Scientist: How does this 81-residue minibinder sit on its target, an MPN domain-containing protein from Sphingomonas glacialis?

Target: MADCGGGLAVPERARASDQAARPERRDRAVLDRQRILGGAADRDPRDRDSPPFAPGAAPRRGPGLGQPFALDQALSDHLVATIGRCAIERVRVFFVDRQGRLLRDAVVSEGDGQSVTLPIATIVRQALAVRAAGILVVHNHPSGALAPSSGDRIATRALRRRADAAGIALIEHLIVARTGCSGILAASLAAS

Starting design: MNDYDGYDRLLIIRVDEDGNVSRLVLEANEDGEYSDEDYELIDRIFYSALDEAADVIMDEDREEATFVDGDVSVTIRFIRD

In silico complex, binder last:
């Protein structure tokens, strides 16, 4: 509820950085995608069945701005408990810096119960405005289905191409429902 | 990795700024695969939509996506028989 949609409407044009091969462009490549995703991809599934947390430490709030960001059990539980229970589809984006710290957390789109728009241009503009190195995109399926549709997959491809062109890594696109989360990029990898 | 394999047909629909509709149907081979020429044709039609679309409409129930930029749209629908 707090500050959703409060992201700046950024009047600044995204700048293609100086065409000279500056070290800063290579620093984007050092974003530790493995650490951010390692909580979901590298962990033993049996460890994920451990008691989720102590009482009073319930994951009722989202990850903290400026803090290390990871797709861990706490984030997954938070997403399931919030966006995963919505009857209307929403798109929420987490923006991170090169060190993996959370820069911005915003709902960027809300559907009508039938479909939802992935607002690619807006997501890229917001990422550039906060100088994000990476984004993690989430949308929910009110139906409860975790499998990505063909539309979800090709929309993700388009977002990835546009983010890459702007120097921003698409870390993952999660589908969230009341029963869990599924990563679209991870699902594509597992299929191969 | 290949978004199209496993579907029997792809229907691509373009609506231009004047409202004119163009359609292309591509059919997979017996193994459910599309040729390199199919992919090049898809890329040619979609190139602007994939790179310049402001929005993509995702529908949970339908096997399709619609790429929108102003009055222009391109829809790809994935069909299994």
């Amino acid at each position: 509820m707090a500050d959703c949609g409060g992201g700046l409407a950024v009047p600044e044009r995204a700048r293609a950085s100086d065409q000279a091969a500056r070290p800063e462009r290579r620093d984007r490549a050092v974003l530790d995608r493995q650490r951010i995703l390692g909580g979901a991809a590298d962990r033993d599934p049996r460890d994920r069945d451990s008691p989720p947390f102590a009482p009073g430490a319930a994951p009722r709030r989202g990850p903290g701005l400026g803090q290390p960001f990871a797709l861990d059990q706490a984030l997954s539980d938070h997403l399931v408990a919030t966006i995963g229970r919505c009857a209307i589809e929403r798109v929420r984006v987490f923006f991170v810096d090169r060190q993996g710290r959370l820069l911005r957390d915003a709902v960027v789109s809300e559907g009508d119960g039938q479909s939802v728009t992935l607002p690619i241009a807006t997501i890229v503009r917001q990422a550039l405005a906060v100088r994000a190195a990476g984004i993690l995109v989430v949308h929910n399926h009110p139906s409860g289905a975790l499998a990505p549709s063909s539309g979800d997959r090709i929309a993700t491809r388009a977002l990835r191409r546009r983010a890459d062109a702007a120097g921003i890594a698409l870390i993952e696109h999660l589908i969230v429902a009341r029963t869990g989360c599924s990563g679209i990029l991870a699902a594509s990898l597992a299929a191969s | 990795m290949n978004d199209y394999d496993g579907y029997d047909r792809l229907l691509i629909i373009r609506v231009d700024e004047d409202g004119n509709v163009s359609r292309l149907v591509l059919e997979a081979n017996e193994d459910g695969e599309y040729s390199d020429e199919d992919y090049e044709l898809i890329d040619r039609i979609f190139y602007s939509a994939l790179d310049e679309a402001a929005d993509v409409i995702m529908d949970e129930d339908r096997e399709e996506a619609t790429f929108v930029d102003g009055d222009v749209s391109v829809t790809i629908r994935f069909i299994r028989d």

Colleague: Structures and binding outcomes here are all predictions from modelled interfaces, not measurements. The binder's third strand pairs with a target strand, making backbone hydrogen bonds from A54, V56 and M58 to the target stretch from V116 to A121. Binder F67 and F78 lean against a target helix around I154. Along that helix, target R157 and R161 form salt bridges with binder D3 and D51.

Scientist: With that as the baseline, what comes of D to N at position 59 and D to S at 61?

Colleague: The variant is expected to be a much weaker binder. On the third strand, D59 hydrogen-bonds to target Q114 and rests against S115, while binder D61 grazes Q114 from the following loop. The variant cannot be placed reliably, so the cause is unclear. The baseline stays.

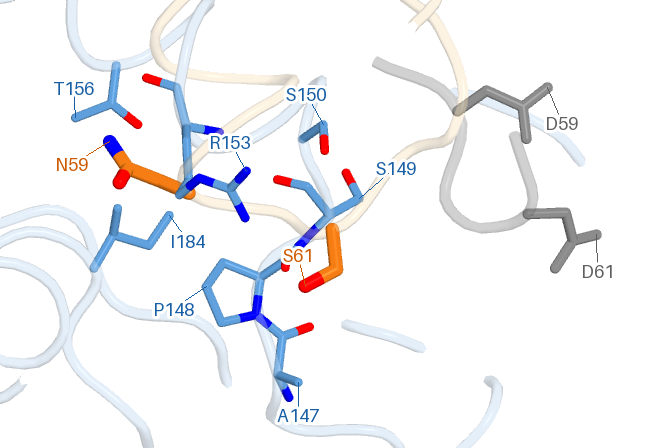
D to N at 59 and D to S at 61, overlaid on the baseline pose with target S149, S150 and R153; old side chains are gray, new ones orange and target residues blue. Each close-up shows one of several predicted models, with close polar atoms joined by dashes; a bond that most other predictions lack is treated as absent in the text.

Scientist: And Y to F at position 4, with D to E at 43?

Colleague: Predicted binding is about the same, so neither is kept. Without its hydroxyl, loop residue 4 loses a hydrogen bond to target R157, and it also leaves I154, suggesting these contacts are dispensable. Position 43, in the binder's helix, makes no lasting contact either way.

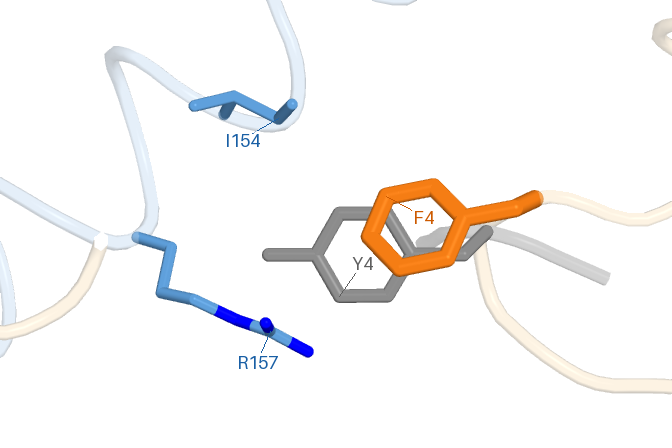
Y to F at 4, with target I154 and R157.

Scientist: What about A to P at position 53 and A to D at 54?

Colleague: This step is predicted to strengthen binding greatly, and it becomes the baseline. Where the loop enters the third strand, both residues keep their backbone hydrogen bonds, 53 to target R162 and 54 to target I120 and A121. D54 adds a salt bridge to R162 and nestles against A121, though the pose shifts and sheds some nearby contacts. Charge pairing and a loop stiffened by proline may both help.

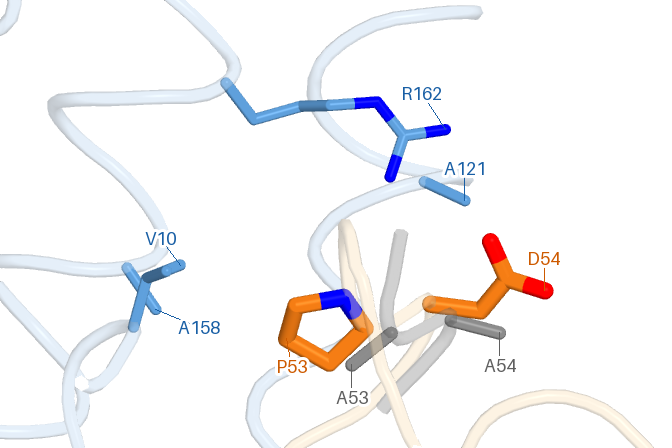
A to P at 53 and A to D at 54, with target A121, A158 and R162.

Scientist: How do D to N at position 54 and D to R at 55 fare?

Colleague: They are predicted to impair binding severely and are dropped. N54 retains the backbone bonds but loses the salt bridge to target R162, while residue 55 still lies against target T117. Removing two negative charges and adding a positive one plausibly suits this arginine-rich site poorly.

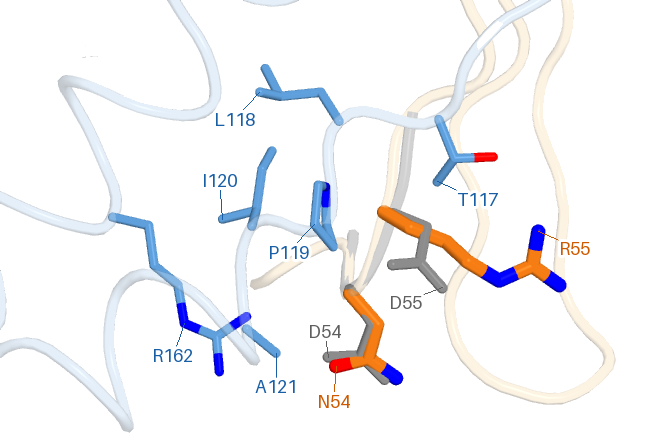
D to N at 54 and D to R at 55, with target T117, A121 and R162.

Scientist: Take F to Y at position 46 and E to A at 52.

Colleague: That pair is predicted to weaken binding, so the baseline holds. Helix residue 46 goes from no lasting contact to brushing target A158, and loop residue 52 only skims target R162 before and after. The pose shifts, but the contacts offer no clear explanation.

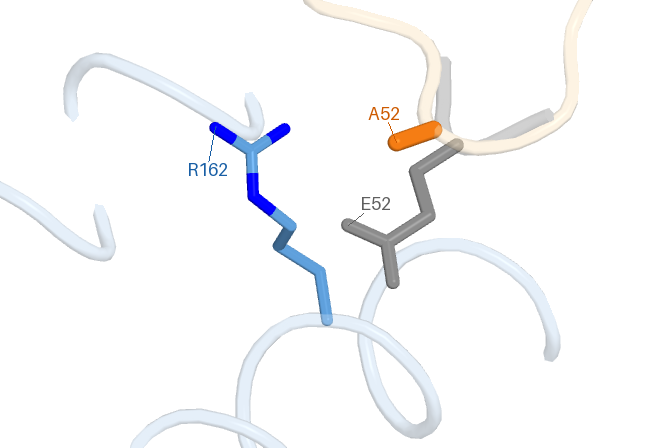
E to A at 52 with target R162, the old binder overlaid on the new pose.

Scientist: What follows from M to Y at position 58 and F to Y at 78?

Colleague: A far weaker binder is expected, and both are discarded. M58 fits against target L118, D152 and A155, while F78, on the fifth strand, covers target S150 and I154. No dependable pose emerges afterward. A rigid ring might crowd position 58, or the added hydroxyl might be unwelcome at 78.

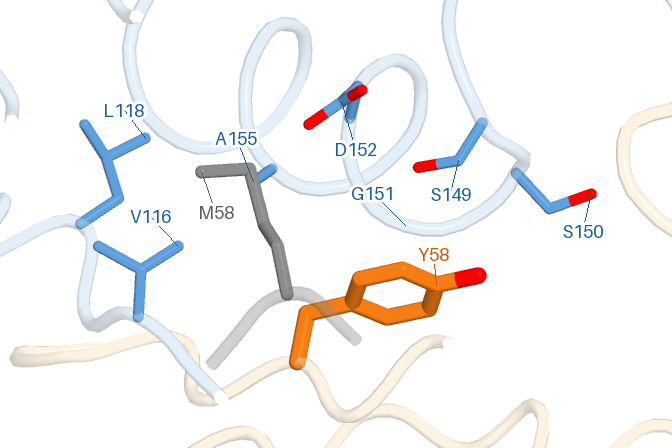
M to Y at 58, with target L118, D152 and A155.

Scientist: And P to G at position 53 with D to F at 54?

Colleague: Binding is predicted to stay about level, and the baseline remains. Both links to target R162 vanish, and F54 merely grazes target I120, its backbone bonds gone. Those losses don't explain a level result, but the binder adopts a different pose, so this says little about what the baseline arrangement tolerates.

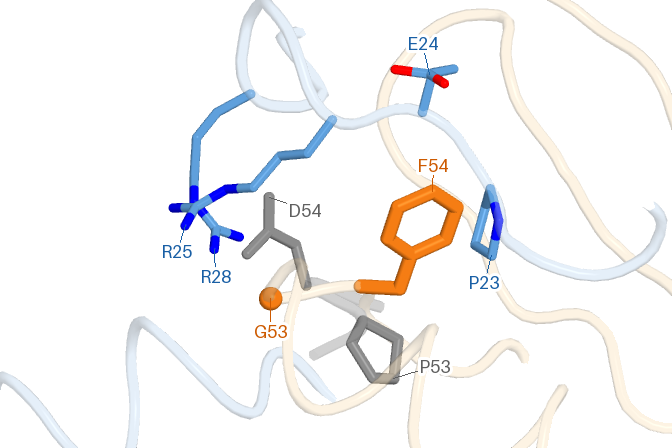
P to G at 53 and D to F at 54 with target P23, E24, R25 and R28, the old binder overlaid on the new pose.

Scientist: What about D to A at position 43 and E to R at 52?

Colleague: These mutations are predicted to impair binding and aren't retained. Residue 43 still has no stable contact, and 52 remains at the fringe of target R162. A less negative binder may be less attracted to the target's arginines, though direct contacts don't establish that.

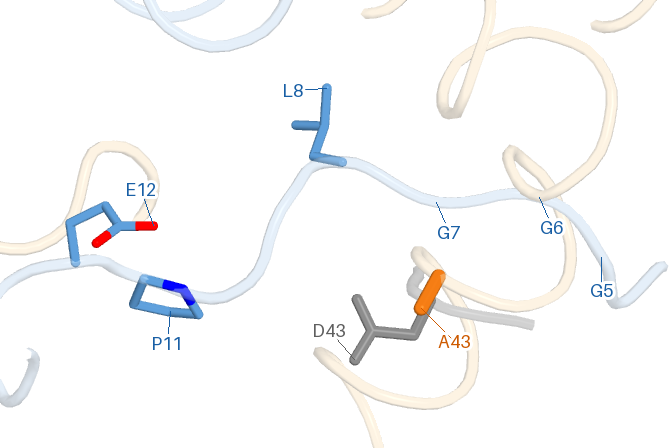
D to A at 43, with target L8, P11 and E12.

Scientist: How about D to T at position 3 and F to M at 46?

Colleague: The step is predicted to weaken binding sharply, leaving the baseline in place. In the opening loop, T3 still touches target I154 but cannot replace the aspartate's salt bridge to R157. Residue 46 has no persistent contact in either form. The lost bridge is a plausible cause, although the mutations aren't separated.

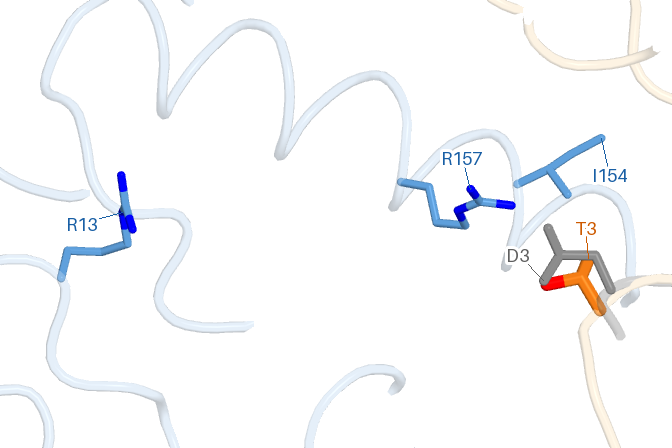
D to T at 3, with target I154 and R157.

Scientist: What happens with D to E at position 43 and E to Y at 60?

Colleague: This design is expected to be a stronger binder, and both mutations join the baseline. Loop residue E60 contacts target H141 and S143 but sits near the like-charged E89. Tyrosine removes that repulsion, hydrogen-bonds to target H139 and D152, lies against H141 and S149, and pairs its backbone with Q114. E43 makes no stable contact, so the gain probably comes from Y60, though it isn't isolated.

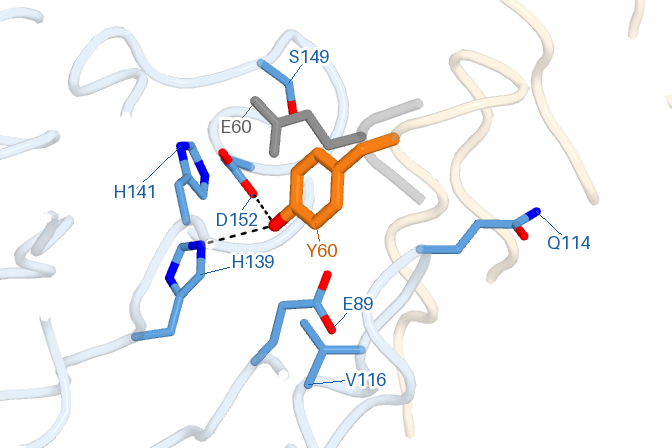
E to Y at 60, with target E89, H139, H141 and D152.

Scientist: And R to V at position 62 with F to D at 67?

Colleague: Together they are predicted to impair binding heavily, so neither carries forward. Loop residue R62 only brushes target Q114, whereas F67, on the fourth strand, rests on target I154. The variant has no trustworthy pose, but placing a charge against that hydrophobic side chain would likely be costly.

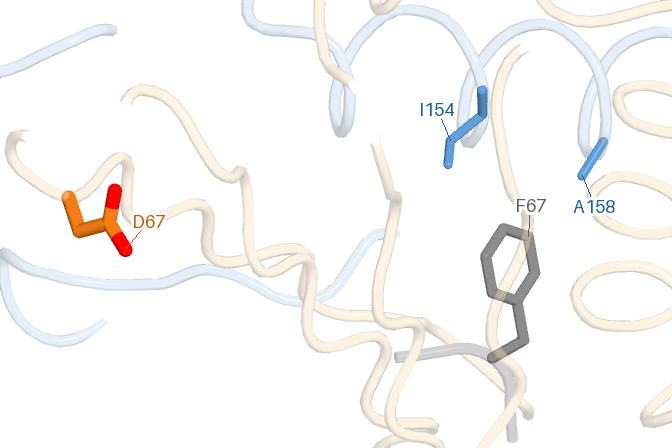
F to D at 67, overlaid on the baseline pose with target I154 and A158.

Scientist: What do Y to F at position 4 and E to D at 52 do?

Colleague: They leave predicted binding essentially unchanged, and the baseline stands. D52 gains a salt bridge to target R162, while residue 4 loses its faint touch on target I154. Perhaps another bridge adds little when binder D54 already engages that arginine.

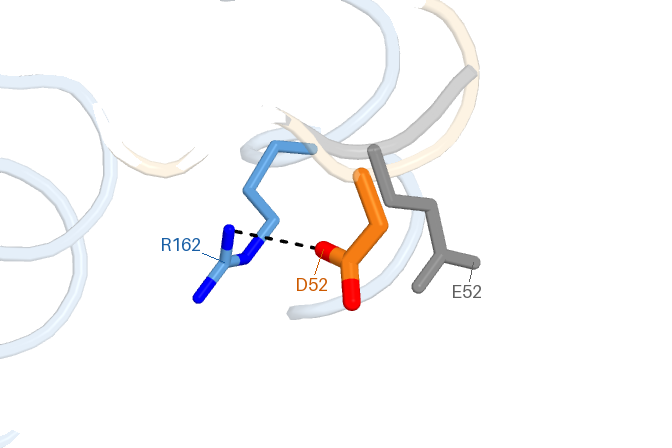
E to D at 52, with target R162.

Scientist: Consider M to I at position 58 and D to N at 59.

Colleague: Similar binding is expected, and neither is adopted. I58 preserves the backbone bond to target V116 and the packing against G151 and A155, though not D152. N59 loses its hydrogen bond to target Q114, but binder D61 forms one. That compensation might explain the contrast with the earlier N59 variant, which also lacks D61.

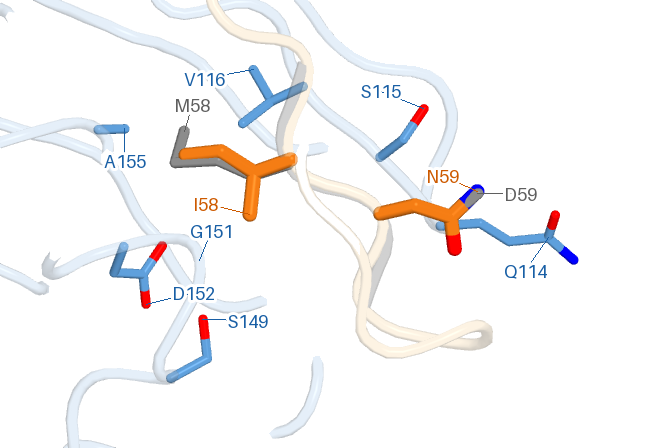
M to I at 58 and D to N at 59, with target Q114, V116, G151 and A155.

Scientist: What of D to Q at position 3 and M to W at 58?

Colleague: The result is expected to be a much weaker binder and is set aside. Its pose is uncertain, so any explanation is tentative. Glutamine lacks the charge to pair with target R157, and tryptophan may be too bulky for methionine's place beside target G151 and A155.

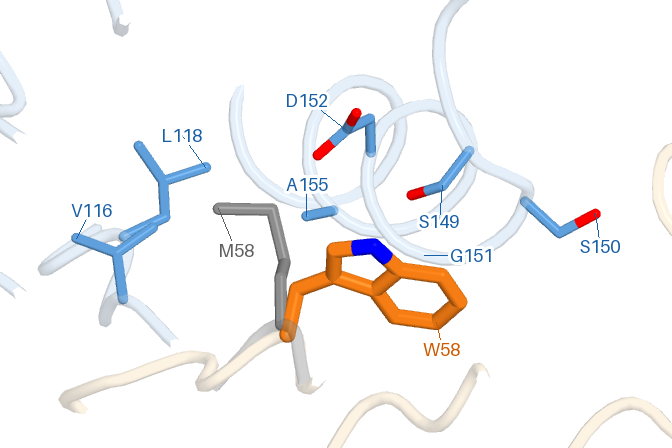
M to W at 58, overlaid on the baseline pose with target G151, D152 and A155.

Scientist: And D to L at position 54 with Y to Q at 60?

Colleague: This step is predicted to weaken binding greatly, and the baseline is retained. L54 loses the salt bridge to target R162 and the backbone bonds to I120 and A121. Q60 hydrogen-bonds to target E89 and H141, giving up tyrosine's bonds to H139 and D152. Both ends of the paired strand change, so either could be responsible.

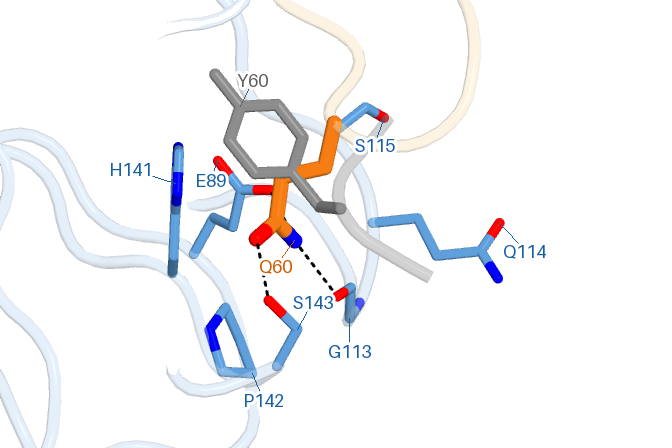
Y to Q at 60, with target E89, Q114 and H141.

Scientist: Which design comes out best overall?

Colleague: The one carrying E43, P53, D54 and Y60, expected to be a much stronger binder than the start, with a confidently modelled interface: MNDYDGYDRLLIIRVDEDGNVSRLVLEANEDGEYSDEDYELIERIFYSALDEPDDVIMDYDREEATFVDGDVSVTIRFIRD

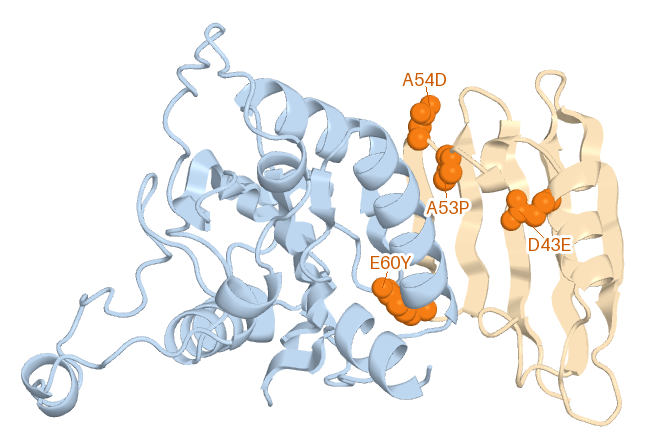
The final complex, with the target pale blue, the binder pale orange and side chains that differ from the start as orange spheres.

Scientist: So what does this target want from a binder?

Colleague: The predictions favor backbone pairing from binder positions 54 to 60 along target Q114 to A121. At one end they favor proline at 53 together with aspartate at 54, facing target R162. At the other they favor tyrosine at 60, reaching target H139 and D152. Between them, binder position 58 appears to suit a medium-sized hydrophobic side chain, methionine or isoleucine. Against the target helix, the favored design keeps phenylalanines at 67 and 78 over target I154, and an acid at 3 for target R157.

Since mutations come in pairs, individual preferences remain inferences. Still, the predictions argue against bulky rings at 58, a charge at 67, losing both aspartates at 59 and 61, and stripping negative charge from positions near the target's arginines.